# A nanobody against a cyanobacterial acylphosphatase

The starting design is a 123-residue nanobody that rests all three binding loops, CDR1, CDR2 and CDR3, against a helix of an acylphosphatase from Cyanophyceae. CDR2 also reaches a neighbouring strand.

Target sequence: MVPSNSSTSSSAICQHAIISGRVQGVGYRYTTQEQATRLGLVGWVRNLPDGQVEAMVEGDRTQVQKLVDWLDSGPPAARVESVVIEEQSLQNFERFEIRRS

Starting nanobody: QVQLVESGGGLVQAGGSLRLSCAASGRTIEDLRMAWFRQAPGKEREFVAAVLRGGGTYYADSVKGRFTISRDNAKNTVFLQMNSLKPEDTAVYYCAAKTRAGDLTEPENYDYWGQGTQVTVSS

The predicted pose of the binder on its target:
Amino acid sequence: MVPSNSSTSSSAICQHAIISGRVQGVGYRYTTQEQATRLGLVGWVRNLPDGQVEAMVEGDRTQVQKLVDWLDSGPPAARVESVVIEEQSLQNFERFEIRRS
Amino acid sequence: QVQLVESGGGLVQAGGSLRLSCAASGRTIEDLRMAWFRQAPGKEREFVAAVLRGGGTYYADSVKGRFTISRDNAKNTVFLQMNSLKPEDTAVYYCAAKTRAGDLTEPENYDYWGQGTQVTVSS
């Protein structure tokens, strides 16, 4: 008899983020994808028509918190003025992608 | 070079509410990520909640839905509204601040700490 392994517990979370400031045209989406992939996270990032950046970030709670903390700094050329975060239900994304829409 | 002073702790019955304040001086908190940690007798300091520079908030699972962290940059103050308090919330509560990105839940990533305020929840 082999005990069930419960280490796959529900530590995963999903966060929705809206990032404002000088955040488009500065490598923000590319760098966000790099950071998310390194942390083993899934979801997406996109530019919004009004100049903001929007992201959905899903994965292990600790790693999501690392990424979201990074978002309010961004890449060197960015000037982040705000990051608005809202928890979402798990979406079960398969990879982290840059979206056009 | 920021000093943090917590207040608002005390004795409260289970199910009650308290609001903690963390007054900062020496520099504005506008550029800081702010957090609350707590330490119960015989335990390690544990993460409670954080608020990022842009207002994003994070909570430990044990307090989610009951506690609310907020910041008032104009008053240079961070708050923790604690509702539906339980005896297991009994601890010294510490305000903390950091300048750099990093794991929000690790005490080692925080540069500035208050001296703490006691919260005791009686059953």

Numbering runs sequentially along each chain, without an antibody scheme. The binder's Arg33, Arg53 and Lys98 form salt bridges with the target's Asp69 and Asp72, while its Leu52 and Tyr58 lie against the target's Val68. Every structure and binding outcome here is computed, not measured.

Each variant alters the binder and is compared with the parent sequence, the best design up to that point.

## CDR2 and CDR1 on the helix

Does aspartate in place of Tyr58 leave binding intact? No, it is predicted to impair it, and no reliable docking emerges. The tyrosine lies against the target's Gln15, Gln65 and Val68. A short, charged side chain probably covers that uncharged patch poorly.

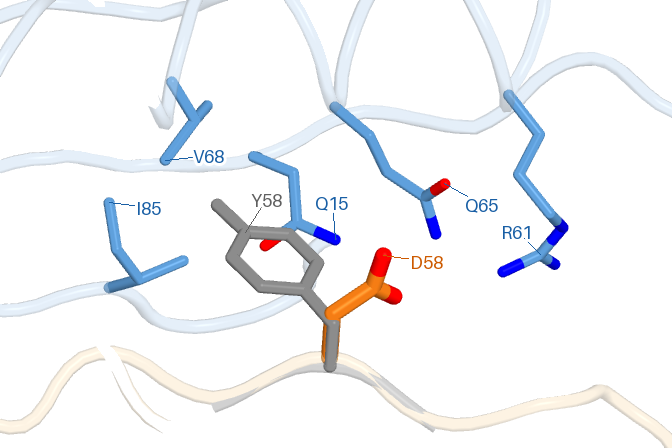
Aspartate in place of Tyr58, laid onto the parent's pose near the target's Gln15, Gln65 and Val68, with the old side chain gray, the new one orange and target residues blue. The close-ups each come from a single predicted structure, whose polar contacts are dashed; the text counts only contacts that most of the models share.

Does the variant with arginine in place of Tyr58 outperform the parent sequence? No, it is expected to underperform, and its placement is uncertain. Since both charges fail here, the likely problem is losing a flat, largely nonpolar ring beside the target's Val68.

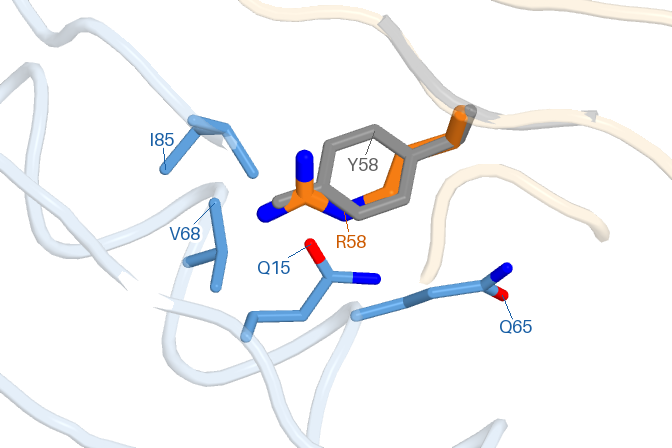
Arginine in place of Tyr58, laid onto the parent's pose near the target's Gln15, Gln65 and Val68.

Do glutamate in place of Arg33 and valine in place of Tyr58 tend to improve or spoil binding? They are predicted to spoil it, leaving no dependable arrangement. Arg33 pairs with the target's Asp69 and Asp72, which should repel glutamate, and valine offers less surface than tyrosine. Either change could be responsible.

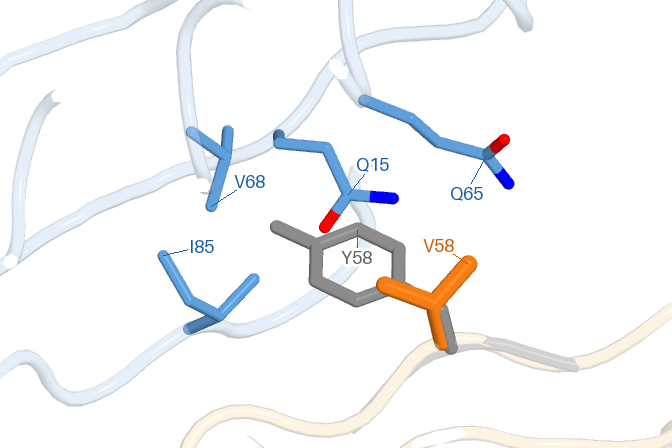
Valine in place of Tyr58, laid onto the parent's pose near the target's Gln65 and Val68.

Should leucine in place of Arg53 be considered a downgrade? Yes, a predicted downgrade, with no convincing fit. The arginine forms a salt bridge with the target's Asp72 and hydrogen-bonds to its backbone. A leucine side chain can do neither.

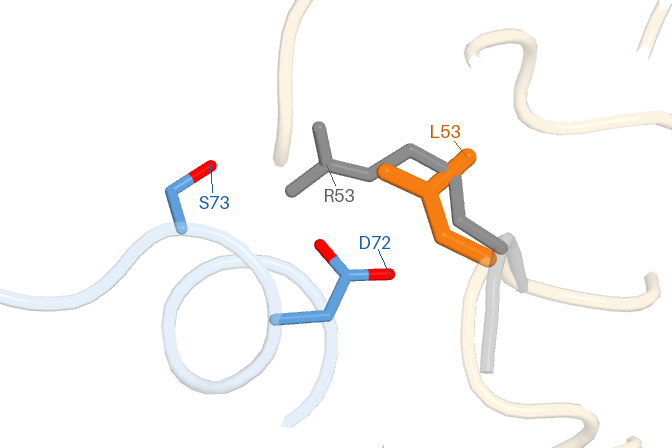
Leucine in place of Arg53, laid onto the parent's pose near the target's Asp72 and Ser73.

## The CDR3 backbone and the CDR2 turn

Is binding worse or better with serine in place of Gly102? Worse, in the prediction, and the binder's position becomes uncertain. The glycine backbone hydrogen-bonds to the target's Asp69. Even a small side chain may crowd that approach or disfavor the loop shape behind it.

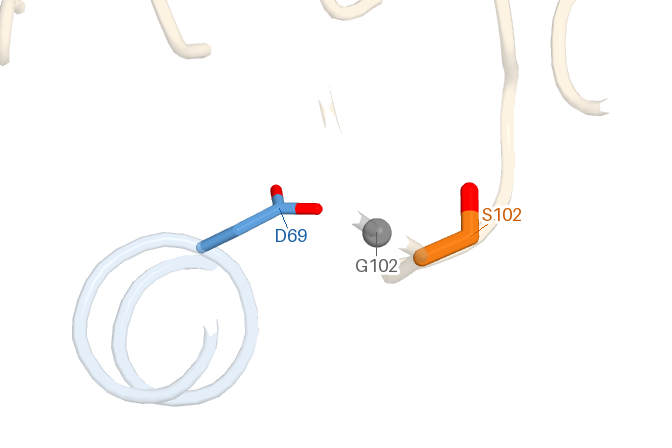
Serine in place of Gly102, near the target's Asp69.

With alanine in place of Gly54 and phenylalanine in place of Tyr58, does the nanobody bind more tightly or more loosely? More tightly, as modelled. Gly54 only grazes the target's Ser82 and Val83. Ala54 settles against both, and its backbone hydrogen-bonds to the Val83 backbone and to the target's Asp72. The binder's Arg53 also gains a bond to the backbone of the target's Val80.

Phe58 loses touch with the target's Gln15 but keeps a ring on Gln65 and Val68, suggesting that the hydroxyl is dispensable. The credit cannot be divided between the changes, and both are carried forward.

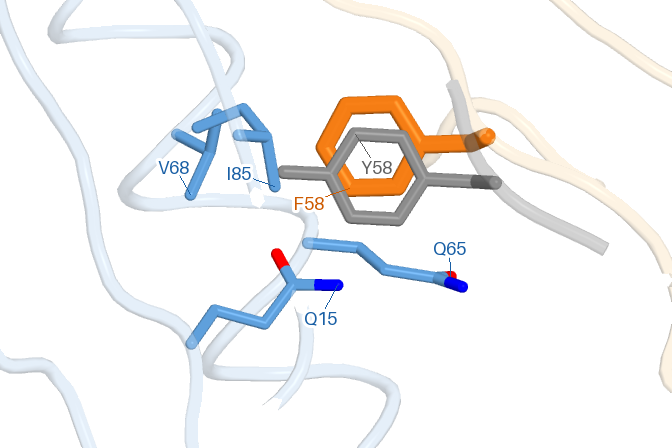
Phenylalanine in place of Tyr58, near the target's Gln15, Gln65, Val68 and Ile85.

Does tryptophan in place of Gly56 preserve binding? No, it is predicted to impair it severely, and no clear docking survives. Gly56 makes a backbone-to-backbone hydrogen bond with the target's Val83. So close to the strand, the largest side chain probably cannot fit without displacing the loop.

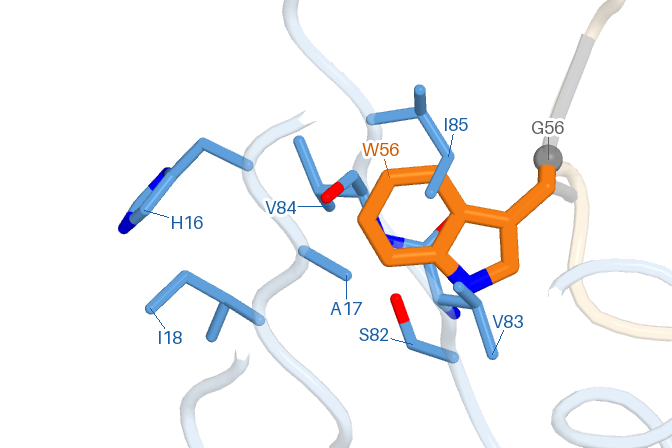
Tryptophan in place of Gly56, laid onto the parent's pose near the target's Ser82, Val83, Val84 and Ile85.

Is it correct that tryptophan in place of Gly56, with phenylalanine in place of Leu104, beats the parent sequence? No, the variant is expected to fall far short, again without a trustworthy placement. Leu104 rests on the target's Asp69. Tryptophan alone already does great harm, so all this shows of phenylalanine is that it offers no rescue.

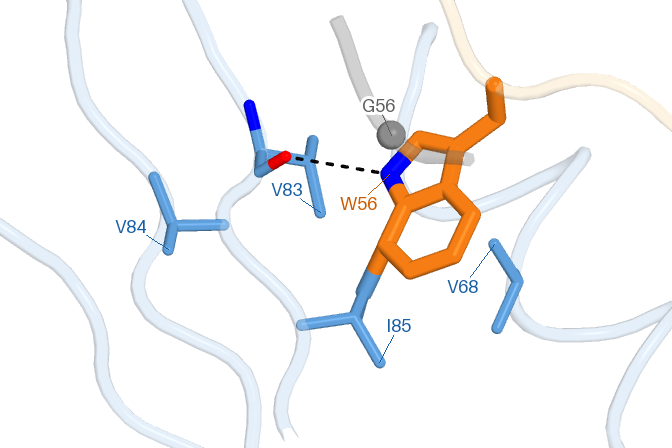
Tryptophan in place of Gly56, near the target's Val68, Val83 and Ile85.

## Around the target's two aspartates

Does tyrosine in place of Arg53 help or hurt binding? It is predicted to hurt greatly, leaving the complex ill defined. Arg53 now bonds to the backbones of the target's Asp72 and Val80 while pairing with Asp72's charge. A neutral, rigid ring with one hydroxyl is unlikely to reproduce that network.

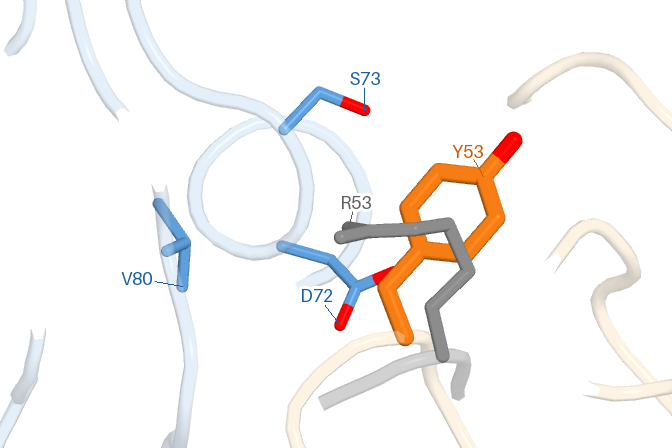
Tyrosine in place of Arg53, laid onto the parent's pose near the target's Asp72, Ser73 and Val80.

Is arginine in place of Lys98 a step down from the parent sequence? No, it is a large predicted upgrade, and it is kept. Both residues form a salt bridge with the target's Asp69, and the binder's Leu104 actually stops resting on that aspartate. Arginine's broad guanidinium group may meet the carboxylate at a better angle, but the contacts do not explain the size of the gain.

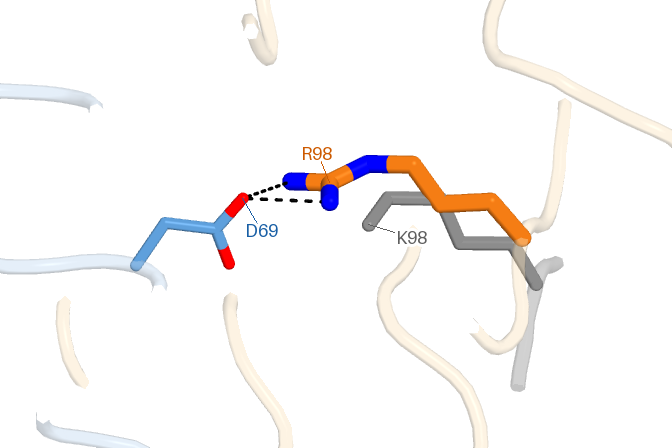
Arginine in place of Lys98, near the target's Asp69.

Is predicted binding worse or better with lysine in place of Arg53? Worse. Lysine stays against the target's Asp72, keeps its own backbone bond to it and adds a hydrogen bond to the target's Ser73. However, the salt bridge and the bond to Asp72's backbone disappear. Positive charge alone seems insufficient, and arginine's reach and multiple hydrogen-bond donors probably matter.

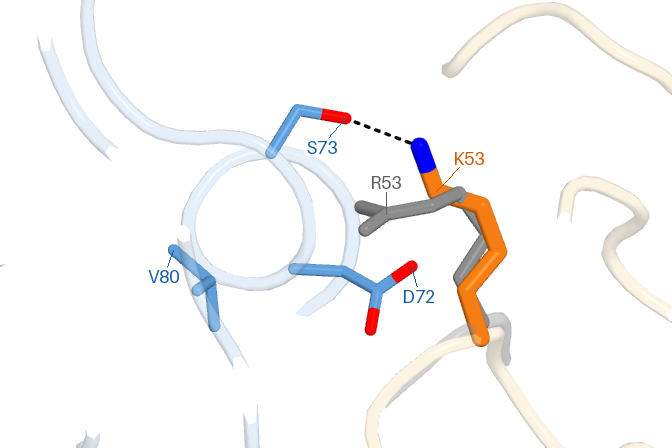
Lysine in place of Arg53, near the target's Asp72, Ser73 and Val80.

## CDR1 and the strand edge

Does tyrosine in place of Leu32 tighten or loosen binding? It is expected to tighten it, and the change is retained. Neither residue touches the target consistently, so contacts offer no explanation. An indirect effect on CDR1, which carries the adjacent Arg33, is possible.

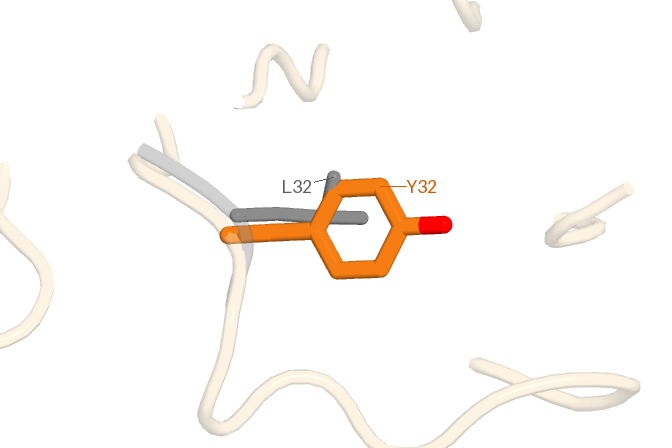
Tyrosine in place of Leu32, with no target residue close enough to draw.

Do tryptophan in place of Gly56 and serine in place of Gly102 leave binding intact? No, predicted binding is far weaker. Where Gly56 now just brushes the target's Val83, tryptophan lies against its Val68 and Ile85, and the binder's Ala101 gains contact with its Trp70.

Yet the binder's Ala54 and Arg53 lose their bonds to the backbones of the target's Val83 and Val80, respectively. At the target's Asp69, the binder's Arg33 loses its packing and Ser102 lacks glycine's hydrogen bond. Each change has also done harm alone, and the added surface apparently cannot repay the lost bonds.

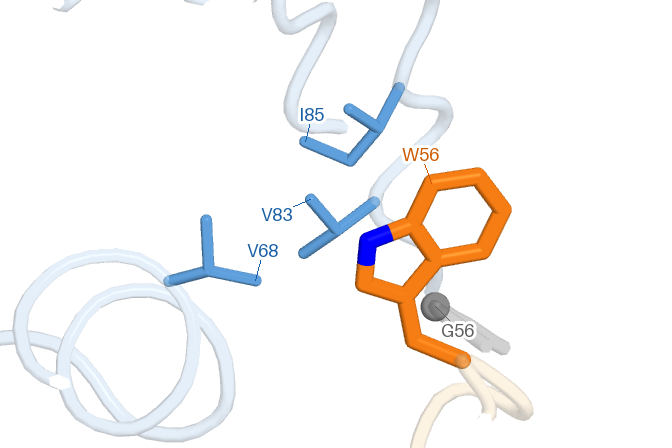
Tryptophan in place of Gly56, near the target's Val68, Val83 and Ile85.

Does the variant with alanine in place of Gly56 and serine in place of Thr105 outperform the parent sequence? Yes, it is predicted to, and both changes are adopted. Ala56 rests on the target's Ile85, suggesting that a methyl group fits where tryptophan is too bulky. Thr105 only skims the target's Gln65, and serine makes no lasting contact. Alanine is the more obvious contributor, though neither change is tested alone.

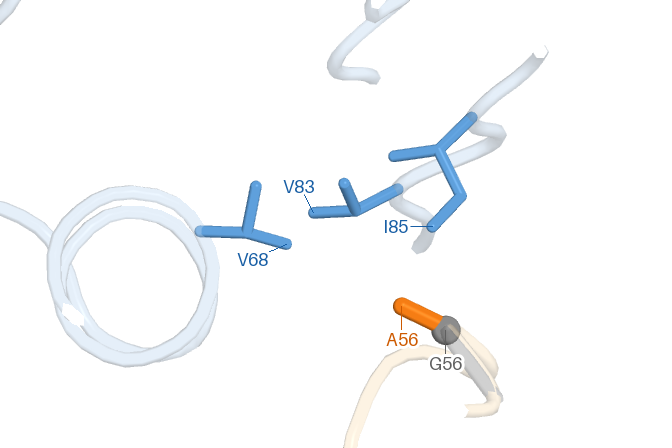
Alanine in place of Gly56, near the target's Val68, Val83 and Ile85.

## CDR1 and CDR3 around the target's Asp69

Do lysine in place of Arg33 and arginine in place of Ala101 improve or spoil binding? They are predicted to spoil it badly. Arg33 engages both target aspartates, the Asp69 backbone and Ser73, whereas lysine keeps only its packing and salt bridge with Asp69.

Arg101 touches the target's Asp69, as alanine does, and adds Trp70, while the binder's Lys64 gains a salt bridge with the target's Glu87. The shrunken network at position 33 is a plausible cause, but the two changes cannot be separated.

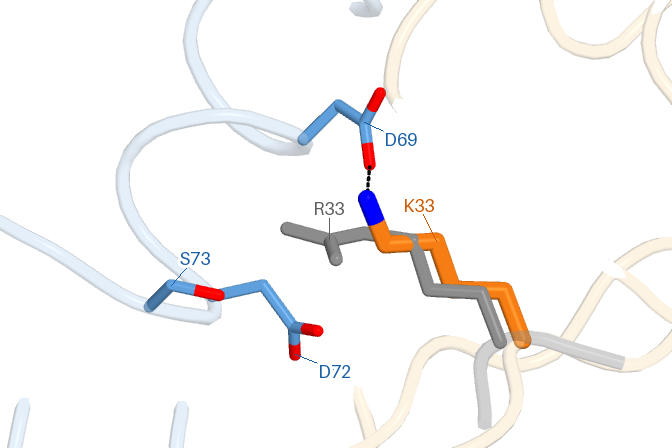
Lysine in place of Arg33, near the target's Asp69, Asp72 and Ser73.

Should tyrosine in place of Gly102, with arginine in place of Leu104, count as a downgrade? Yes, a large one in the prediction. Arg104 lies against the target's Gln65 and bonds to its backbone, where leucine makes only a glancing contact. But Tyr102 loses glycine's backbone bond to the target's Asp69.

Farther away, the binder's Arg53 releases the target's Val80, and its Ala56 and Phe58 leave the target's Ile85, suggesting that the whole nanobody shifts. This fits a need for glycine at 102, although arginine may share the blame.

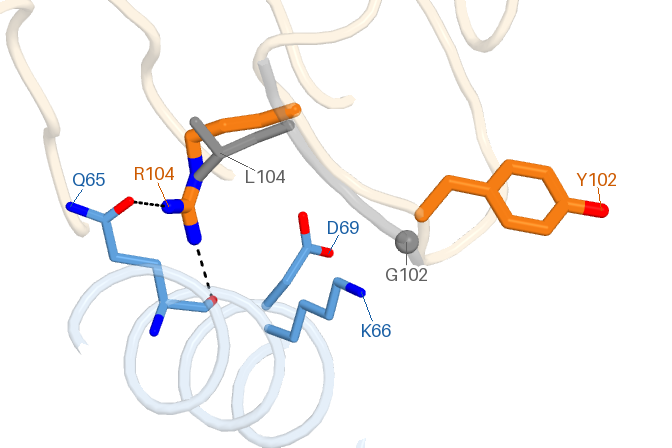
Tyrosine in place of Gly102 and arginine in place of Leu104, near the target's Gln65, Lys66 and Asp69.

## The whole interface

The best design differs from the start by Tyr32, Ala54, Ala56, Phe58, Arg98 and Ser105. It is predicted to bind far better, with a confidently modelled interface.

Final nanobody: QVQLVESGGGLVQAGGSLRLSCAASGRTIEDYRMAWFRQAPGKEREFVAAVLRAGATFYADSVKGRFTISRDNAKNTVFLQMNSLKPEDTAVYYCAARTRAGDLSEPENYDYWGQGTQVTVSS

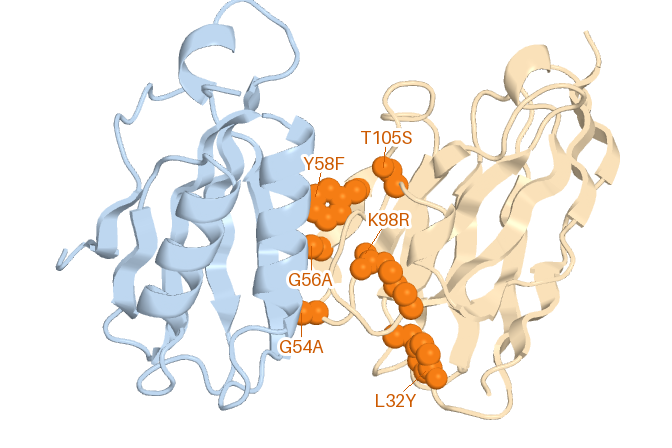
The final complex, with the target pale blue, the binder pale orange and side chains that differ from the start as orange spheres.

The predictions favor arginines at binder positions 33, 53 and 98 around the target's Asp69 and Asp72, with glycine at 102 bringing the backbone close to Asp69. Beside this charged core, they favor nonpolar cover for the target's Val68 from the binder's Leu52 and an aromatic ring at 58. Alanines at 54 and 56 suit the target's strand from Ser82 to Ile85, and tyrosine at 32 appears to help indirectly.

They disfavor replacing those arginines, even with lysine, putting a charge at 58, forcing bulk into 56 or adding a side chain at 102. On this target, new contacts seem a poor trade when they cost the salt bridges and backbone hydrogen bonds that position the loops.